Mutations in a minibinder designed against TsaE

The target was the tRNA threonylcarbamoyladenosine biosynthesis protein TsaE from Gammaproteobacteria.

Target sequence: MLEKEIFGEEAMELFGEKLAASLKSGGVVYLDGNLGMGKTTLVRGMLRGLGYNGPVKSPTYTIVEPYELAGIEAFHFDLYRISDAEELEYMGIRDYFKEGALCLIEWAEMGEGVLPKPDLIVHLDLVRHGRSISIEPKTDYGVEAVNKITQRLAS

Starting minibinder: DEEEELERELEEAFDEYYAARIELAEKKLEEGDEEEADELRKLLLANPSYAAYRIAREFLRNNSGEDADELKEKKERQIELRRRYYRLRR

The two are predicted to dock like this:
């Protein structure tokens, strides 16, 4: 478990860049937080850390947005507007959870019973002057990723 | 263009289905016992879309007839519009 307070949009993006550096082999990341807690800002930072410099917005209508980057595929999901988890089966969601891909999932509870178990859950919550972020590893790979970003933050 | 129009239709379909599901949640708040009502209120605050999903799923499992058919039609319309939108963007 890693916990940190983040102040401002730029700091959140920078944190995302460091987190992506710890996930160069891919993985499944659930982004837990209410509206406006910075989930998409964190995703933008992560994709920037993987070399993407274009606009990033949550794929509320398409449900998934693919990013083909140097040496890795990333997929950004927003499940807020699906009707039920079985809808994801019709979309062929399993094609996105291939080895080496980085999957960043907003509102993952909408996909319960269909989504793979996460490697990390990132919790975003409000604090007085910013956001608290905590990273909960759920797999051995997730623990390794937390250790890597913890070391990067200590430098 | 065709993508933007489909986005507007999706938003409208989501809003209609969401409104119908919230109406069911309001009835459940009135009819449920105090503990059930408190749990539902907490869920609605934390994730309204997920609360609406759970309410609709429970209602459709336990009910049939005109009200259930109408709710199913709203759900199916949203699903079909999303399938069209996804195919358009592939």
């Amino acid at each position: 478990m890693l916990e940190k307070e983040i102040f401002g949009e730029e700091a959140m993006e920078l944190f995302g860049e460091k987190l992506a550096a710890s996930l160069k082999s891919g993985g499944v990341v659930y982004l837990d937080g209410n509206l406006g807690m910075g989930k998409t800002t964190l995703v933008r930072g992560m994709l920037r850390g993987l070399g993407y410099n274009g606009p990033v917005k949550s794929p509320t209508y398409t449900i998934v947005e693919p990013y083909e980057l140097a040496g890795i595929e990333a997929f950004h999901f927003d499940l807020y507007r699906i009707s039920d988890a079985e809808e994801l089966e019709y979309m062929g969601i399993r094609d996105y959870f291939k080895e080496g891909a980085l999957c960043l999932i907003e509102w993952a509870e909408m996909g319960e019973g269909v989504l793979p178990k996460p490697d990390l859950i990132v919790h975003l919550d409000l604090v007085r002057h910013g956001r608290s972020i905590s990273i909960e590893p759920k797999t051995d790979y997730g623990v390794e990723a937390v250790n890597k970003i913890t070391q990067r933050l200590a430098s | 263009d065709e993508e933007e129009e489909l986005e507007r239709e999706l938003e409208e379909a989501f809003d209609e289905y969401y409104a119908a599901r919230i109406e069911l949640a309001e009835k459940k708040l009135e009819e449920g016992d105090e503990e059930e009502a408190d749990e539902l209120r907490k869920l609605l605050l934390a994730n309204p879309s997920y609360a609406a999903y759970r309410i609709a799923r429970e209602f459709l499992r336990n009910n049939s007839g005109e009200d259930a058919d109408e709710l199913k039609e709203k759900k199916e319309r949203q699903i079909e519009l999303r399938r069209r939108y996804y195919r358009l963007r592939r």

All structures and outcomes were computed by a predictive model, and none was measured in an assay.

The first design, F14Y, ranked worse than the starting sequence, which remained the parent. Binder Phe14, in helix 1, had rested against target Arg81. Tyrosine adds only a hydroxyl, which may have been hard to accommodate there, but the complex was too uncertain to show its contacts.

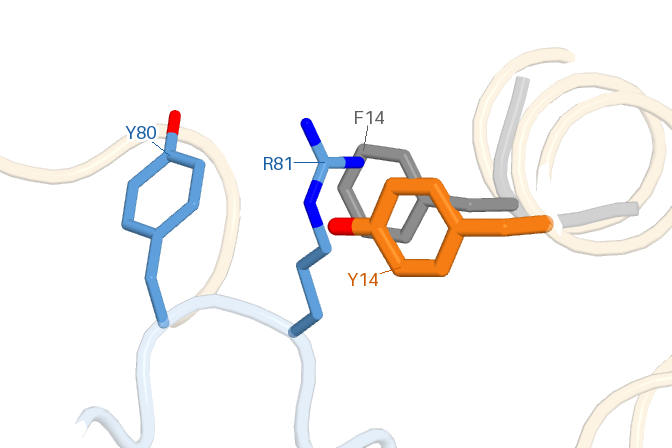
F14Y near target Tyr80 and Arg81, with the old side chain in gray, the new one in orange and target residues in blue. The close-ups each come from a single predicted structure, whose polar contacts are dashed; the text follows the consensus of the predictions, so the two can differ.

N47L was a far poorer predicted binder than the parent sequence. Binder Asn47, in a loop, had contacted target Trp107 and hydrogen-bonded to Glu109. No reliable binding mode emerged for the variant, but leucine cannot form that bond and probably suited the acidic neighbor badly.

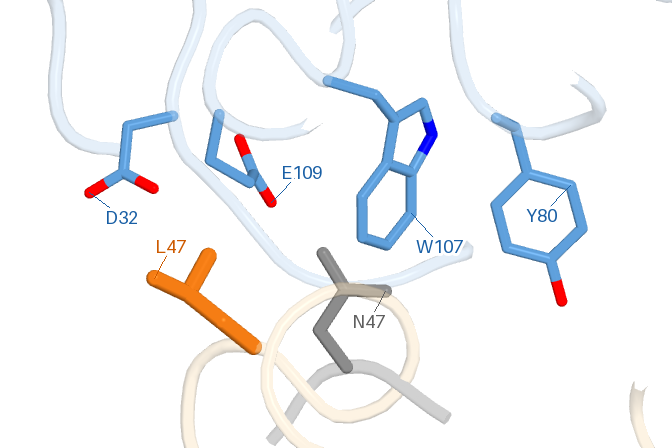
N47L with target Asp32, Tyr80, Trp107 and Glu109.

E11D raised predicted affinity and became the parent sequence. In helix 1, binder Glu11 had only grazed target Tyr61. Asp11 lay against that ring, hydrogen-bonded to it and formed a salt bridge with target Arg81. The shorter side chain apparently placed the same negative charge where both partners could use it.

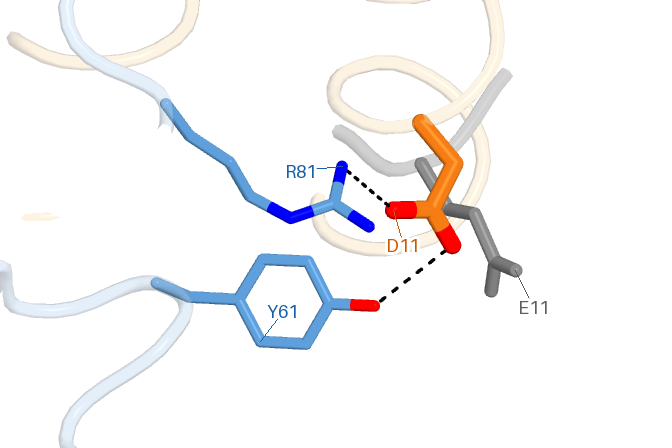
E11D with target Tyr61 and Arg81.

R82Q ranked better and was carried forward. In helix 4, binder Gln82 kept the arginine's hydrogen bond to the target Tyr61 backbone and its contact with Ile63, but lost a bond to the Arg81 backbone and a salt bridge with Glu87. Binder Arg83 now paired with target Glu87 instead. A smaller, neutral residue may have fitted more easily while a neighbor compensated for the charge.

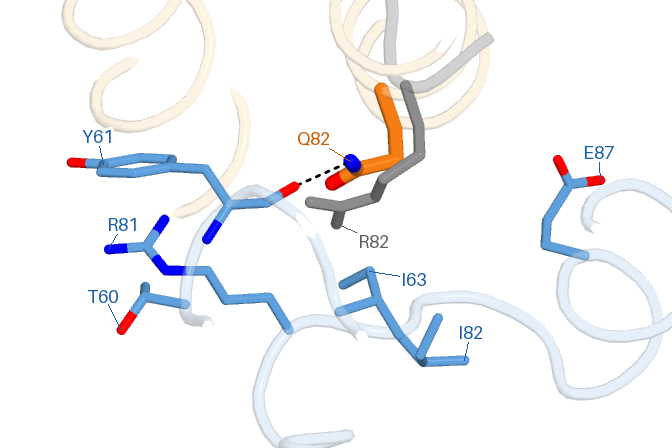
R82Q among target Thr60, Tyr61, Ile63, Arg81, Ile82 and Glu87.

With L10Y, predicted affinity was much lower, and the parent sequence was kept. Binder Leu10, in helix 1, had leaned on target Tyr61. Tyr10 retained that contact and also reached target Arg81, hydrogen-bonding to its backbone. These added contacts did not explain the decline, though the ring may have been too bulky for the site.

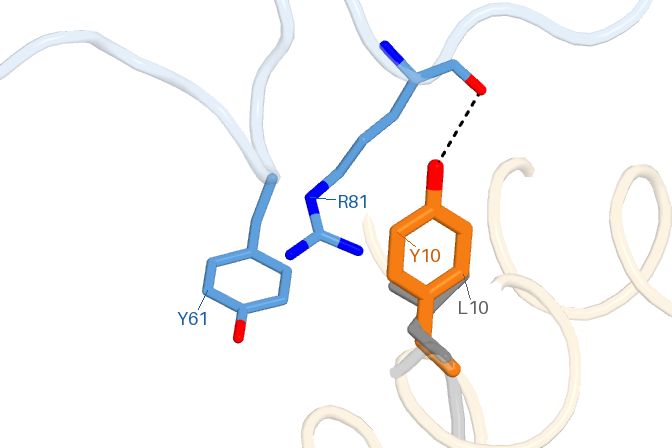
L10Y with target Tyr61 and Arg81.

E7R+K75F ranked far below the parent sequence and was discarded. Binder Glu7, in helix 1, had touched target Tyr61, while Lys75, in helix 4, had contacted Ser83 and formed a salt bridge with Asp84. The variant could not be placed on the target with confidence. Either the charge reversal or the removal of the salt bridge could have been responsible.

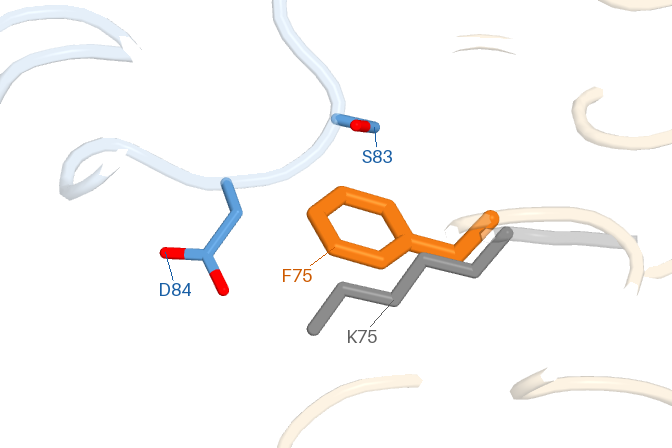
K75F near target Ser83 and Asp84, with the variant laid onto the earlier design's pose.

L45Y gave a poorer predicted binder and was not kept. Both leucine and tyrosine at this position in binder helix 2 only brushed target Asn34, so the contacts offered no explanation.

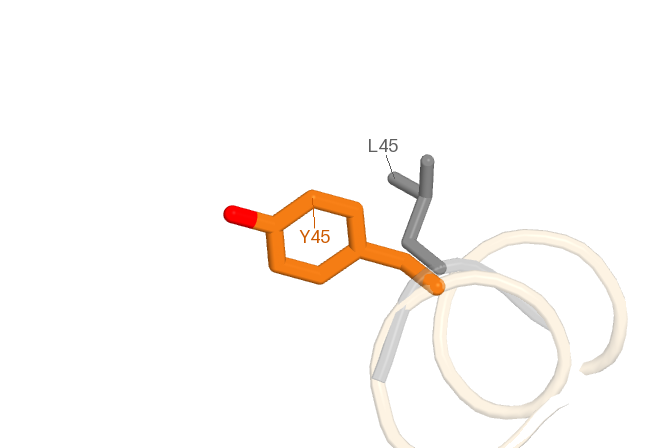
L45Y, with no target residue close enough to be drawn.

Q78K+Y86F, both in helix 4, had higher predicted affinity and became the parent sequence. Binder Lys78 preserved the glutamine's hydrogen bond to the target Arg81 backbone, contacted Ser83 and formed a salt bridge with Glu87, which binder Arg83 released. Binder Tyr86 had touched target Met91 and bonded to its backbone. Phe86 gave up that bond but nestled among target Thr62, Ile63, Tyr90 and Met91. Both charge pairing and broader nonpolar packing were plausible contributors, and this design did not separate them.

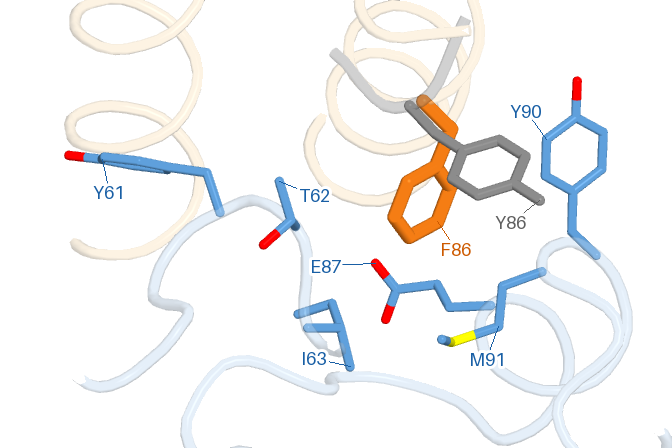
Y86F among target Tyr61, Thr62, Ile63, Glu87, Tyr90 and Met91.

L10F+R54H ranked much worse, leaving the parent sequence unchanged. Binder Leu10 had contacted target Tyr61, whereas Arg54, in helix 3, had scarcely reached Glu112. The modelled complex was unreliable. Together with L10Y, the result suggested that position 10 disfavored aromatic rings, although an effect of His54 could not be excluded.

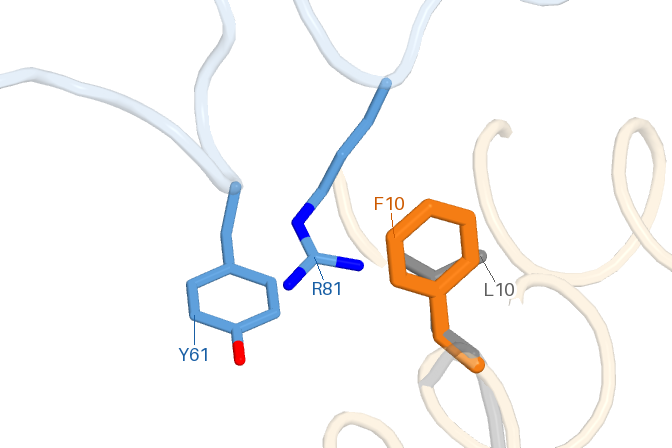
L10F with target Tyr61 and Arg81.

Predicted affinity was far lower for F14W+K75S, which was dropped. Binder Trp14 lay against target Tyr80 and Arg81, as phenylalanine had. Ser75, short and uncharged, lost the lysine's salt bridge with target Asp84 and only skimmed Ser83. Binder Tyr50 and Arg57 also lost their contacts with target Glu112. The missing charge pairs or the larger ring could each have mattered.

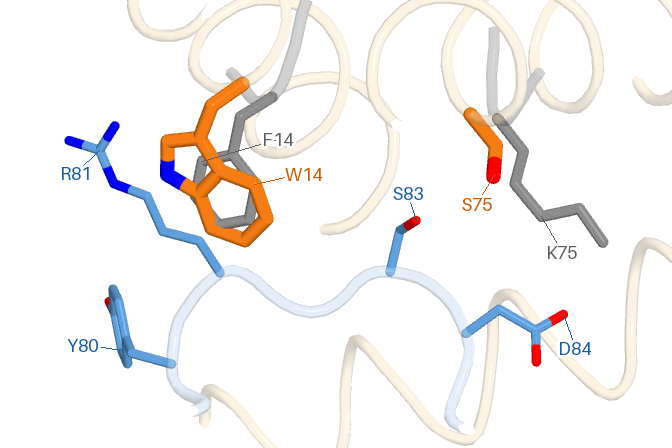
F14W+K75S with target Tyr80, Arg81, Ser83 and Asp84.

E7K was a much poorer predicted binder and was also set aside. Binder Lys7 still touched target Tyr61, but contacts shifted elsewhere, including loss of the one between binder Phe14 and target Tyr80. A positive charge may have been unfavorable on the face of helix 1 that met target Arg81, which would also fit the E7R+K75F result.

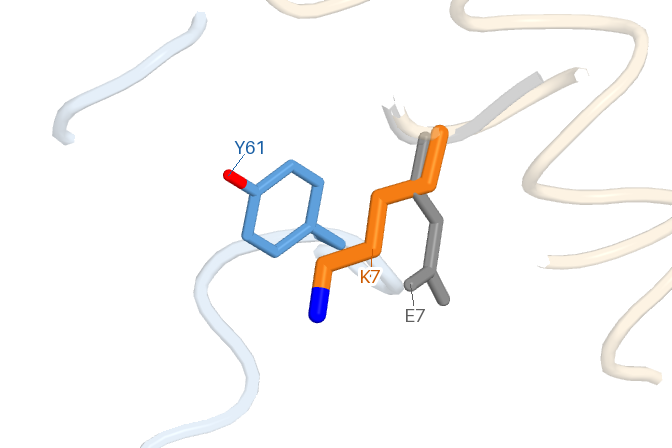
E7K beside target Tyr61.

R83K+R89K ranked better and became the parent sequence. In helix 4, binder Lys83 kept the arginine's salt bridge with target Glu86 and its contact with Tyr90, and lay more closely against Glu86. Lys89 settled onto target Thr62, which Arg89 had hardly reached, and binder Arg87 gained a contact with target Tyr90. The slimmer lysines may have allowed a closer fit at unchanged charge, but neither was tested alone.

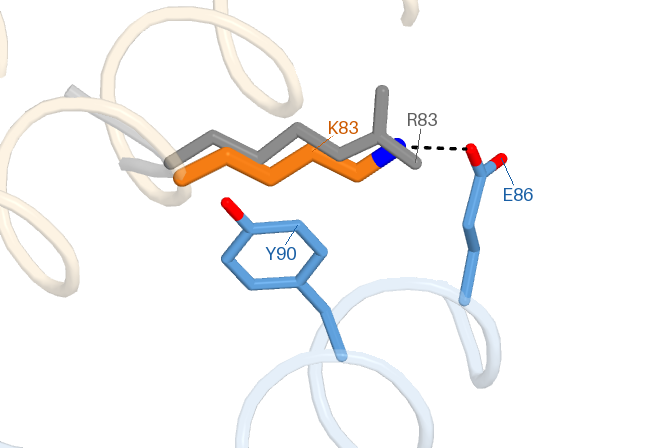
R83K with target Glu86 and Tyr90.

F86Y lowered predicted affinity, so phenylalanine was retained. Binder Tyr86 regained the hydrogen bond to the target Met91 backbone and still touched Tyr90 and Met91, but lost contact with Ile63. This reversal isolated position 86 and suggested that nonpolar packing was worth more there than the hydroxyl's bond.

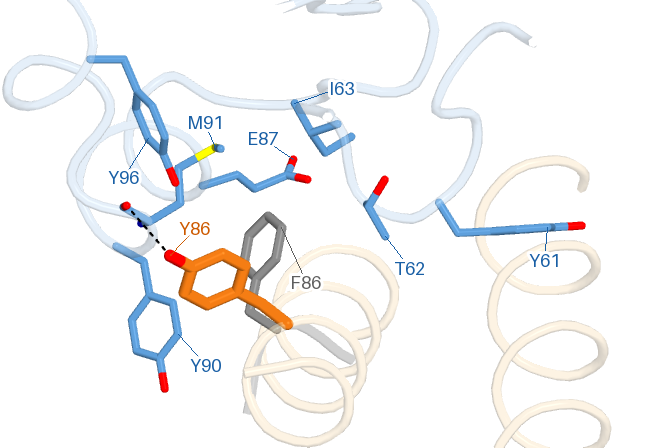
F86Y among target Tyr61, Thr62, Ile63, Glu87, Tyr90, Met91 and Tyr96.

S49F ranked far worse and was not carried forward. Binder Ser49, in helix 3, had rested against target Tyr80 and hydrogen-bonded to it. Phe49 touched both Tyr80 and Trp107 but could not make that bond. The site appeared to suit a small polar side chain better than a large ring.

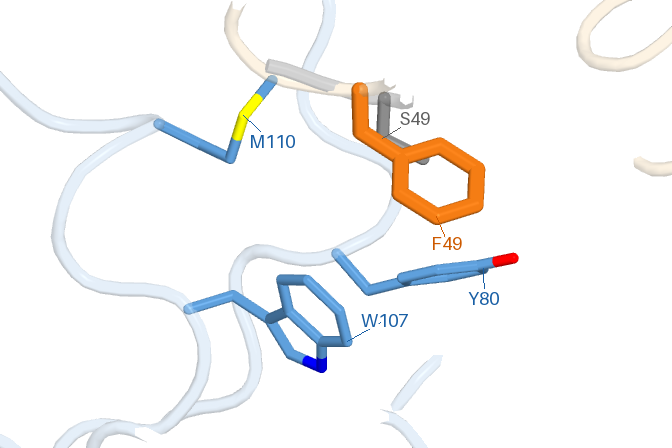
S49F with target Tyr80, Trp107 and Met110.

Y50Q left predicted affinity about the same, and the parent sequence was kept. In helix 3, binder Tyr50 had spanned target Glu109, Met110 and Glu112, hydrogen-bonding to the last. Gln50 instead bonded to target Asp32 and Glu109, while binder Asn47 exchanged its Glu109 bond for contacts with Asn34 and Trp107. The two arrangements seemed to serve this acidic patch similarly.

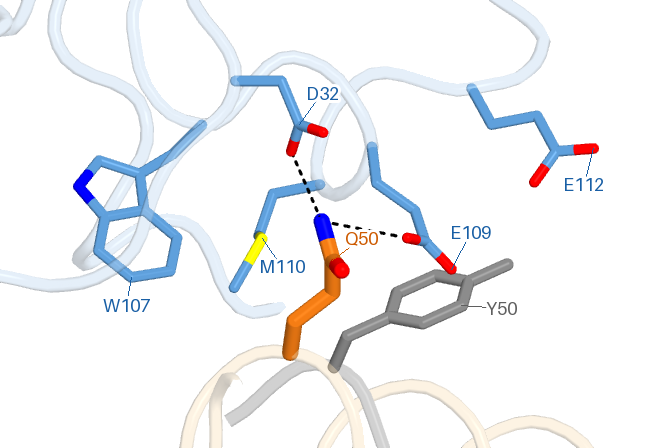
Y50Q with target Asp32, Trp107, Glu109, Met110 and Glu112.

L60A+E80D was a poorer predicted binder and was discarded. Neither binder position, in helices 3 and 4 respectively, touched the target consistently before or after mutation. Even so, binder Ser49 lost its bond to target Tyr80, and binder Tyr50 its packing against target Glu112. Any effect was presumably indirect, perhaps through helix packing or stability.

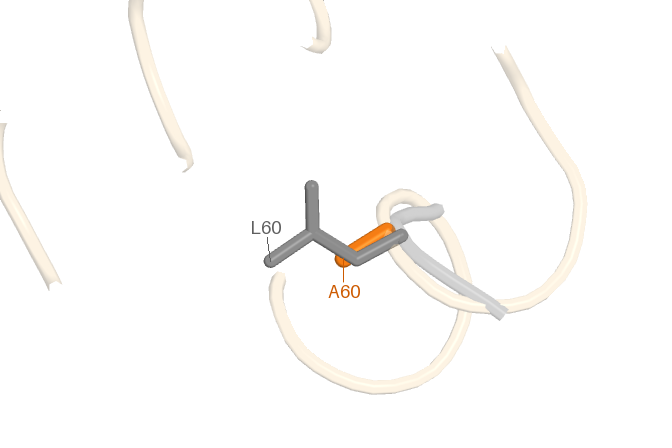
L60A, with no target residue near enough to be shown.

E7Q+Y53F ranked below the parent sequence and was not kept. Binder Gln7 still touched target Tyr61, and Phe53, in helix 3, met target Ser83 and Met110 as tyrosine had. The unchanged contacts did not account for the result. Loss of the negative charge at position 7 or of the hydroxyl at position 53 could have contributed.

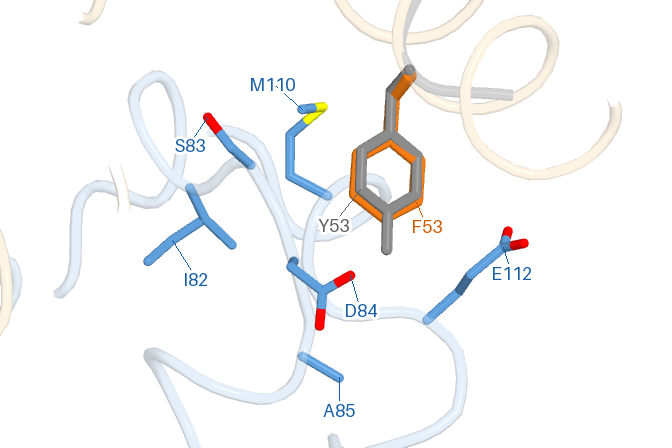
Y53F with target Ile82, Ser83, Asp84, Ala85, Met110 and Glu112.

Y53F+Y85I had much lower predicted affinity than the parent sequence and was dropped. Binder Phe53 again preserved the contacts with target Ser83 and Met110. In helix 4, binder Tyr85 had covered target Tyr61 and Thr62, but the shorter, branched Ile85 reached only Tyr61. That reduced coverage was a plausible cause, although neither mutation was tested alone.

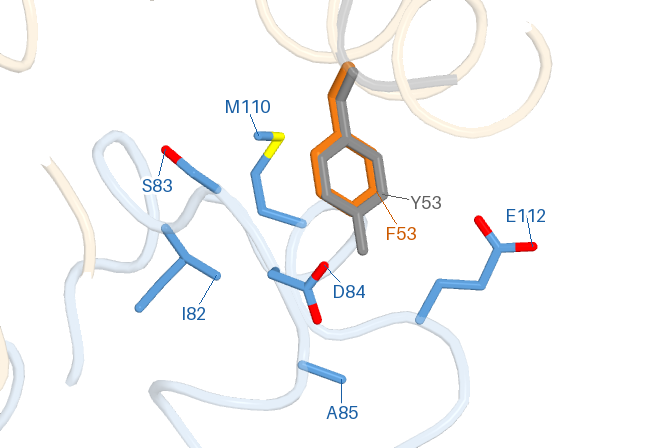
Y53F from Y53F+Y85I, with target Ile82, Ser83, Asp84, Ala85, Met110 and Glu112.

The best design overall carried E11D+Q78K+R82Q+R83K+Y86F+R89K. It ranked far better than the starting sequence, and its interface was predicted with confidence.

Final minibinder: DEEEELERELDEAFDEYYAARIELAEKKLEEGDEEEADELRKLLLANPSYAAYRIAREFLRNNSGEDADELKEKKERKIELQKRYFRLKR

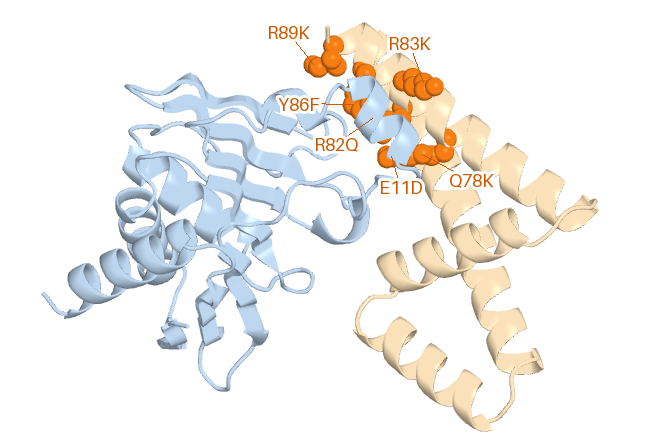
The final complex, with the target in pale blue, the binder in pale orange and side chains that differ from the start as orange spheres.

Around target Tyr61, Tyr80 and Arg81, the predictions favored a short acid at binder position 11, with Glu7, Leu10 and Phe14 retained. Near target Tyr80 and Glu109, they favored the small hydrogen-bonding residues Ser49 and Asn47, while position 50 accepted tyrosine or glutamine. Along helix 4, the best design set Lys75, Lys78 and Lys83 against target Asp84, Glu87 and Glu86, respectively, although these lysines were only tested in paired mutations. Neutral Gln82 was preferred to arginine. Binder Tyr85 covered target Tyr61 and Thr62, and position 86 favored a nonpolar ring against target Ile63, Tyr90 and Met91.

The predictions argued against a positive charge at binder position 7, aromatic rings at 10 and 49, leucine at 47, and an added hydroxyl at 14 or 86. Designs that removed Lys75 or the Tyr53 hydroxyl also ranked worse, always alongside another mutation. Added bulk was not favored simply for making more contacts, and even positions with little or no target contact could not be changed freely.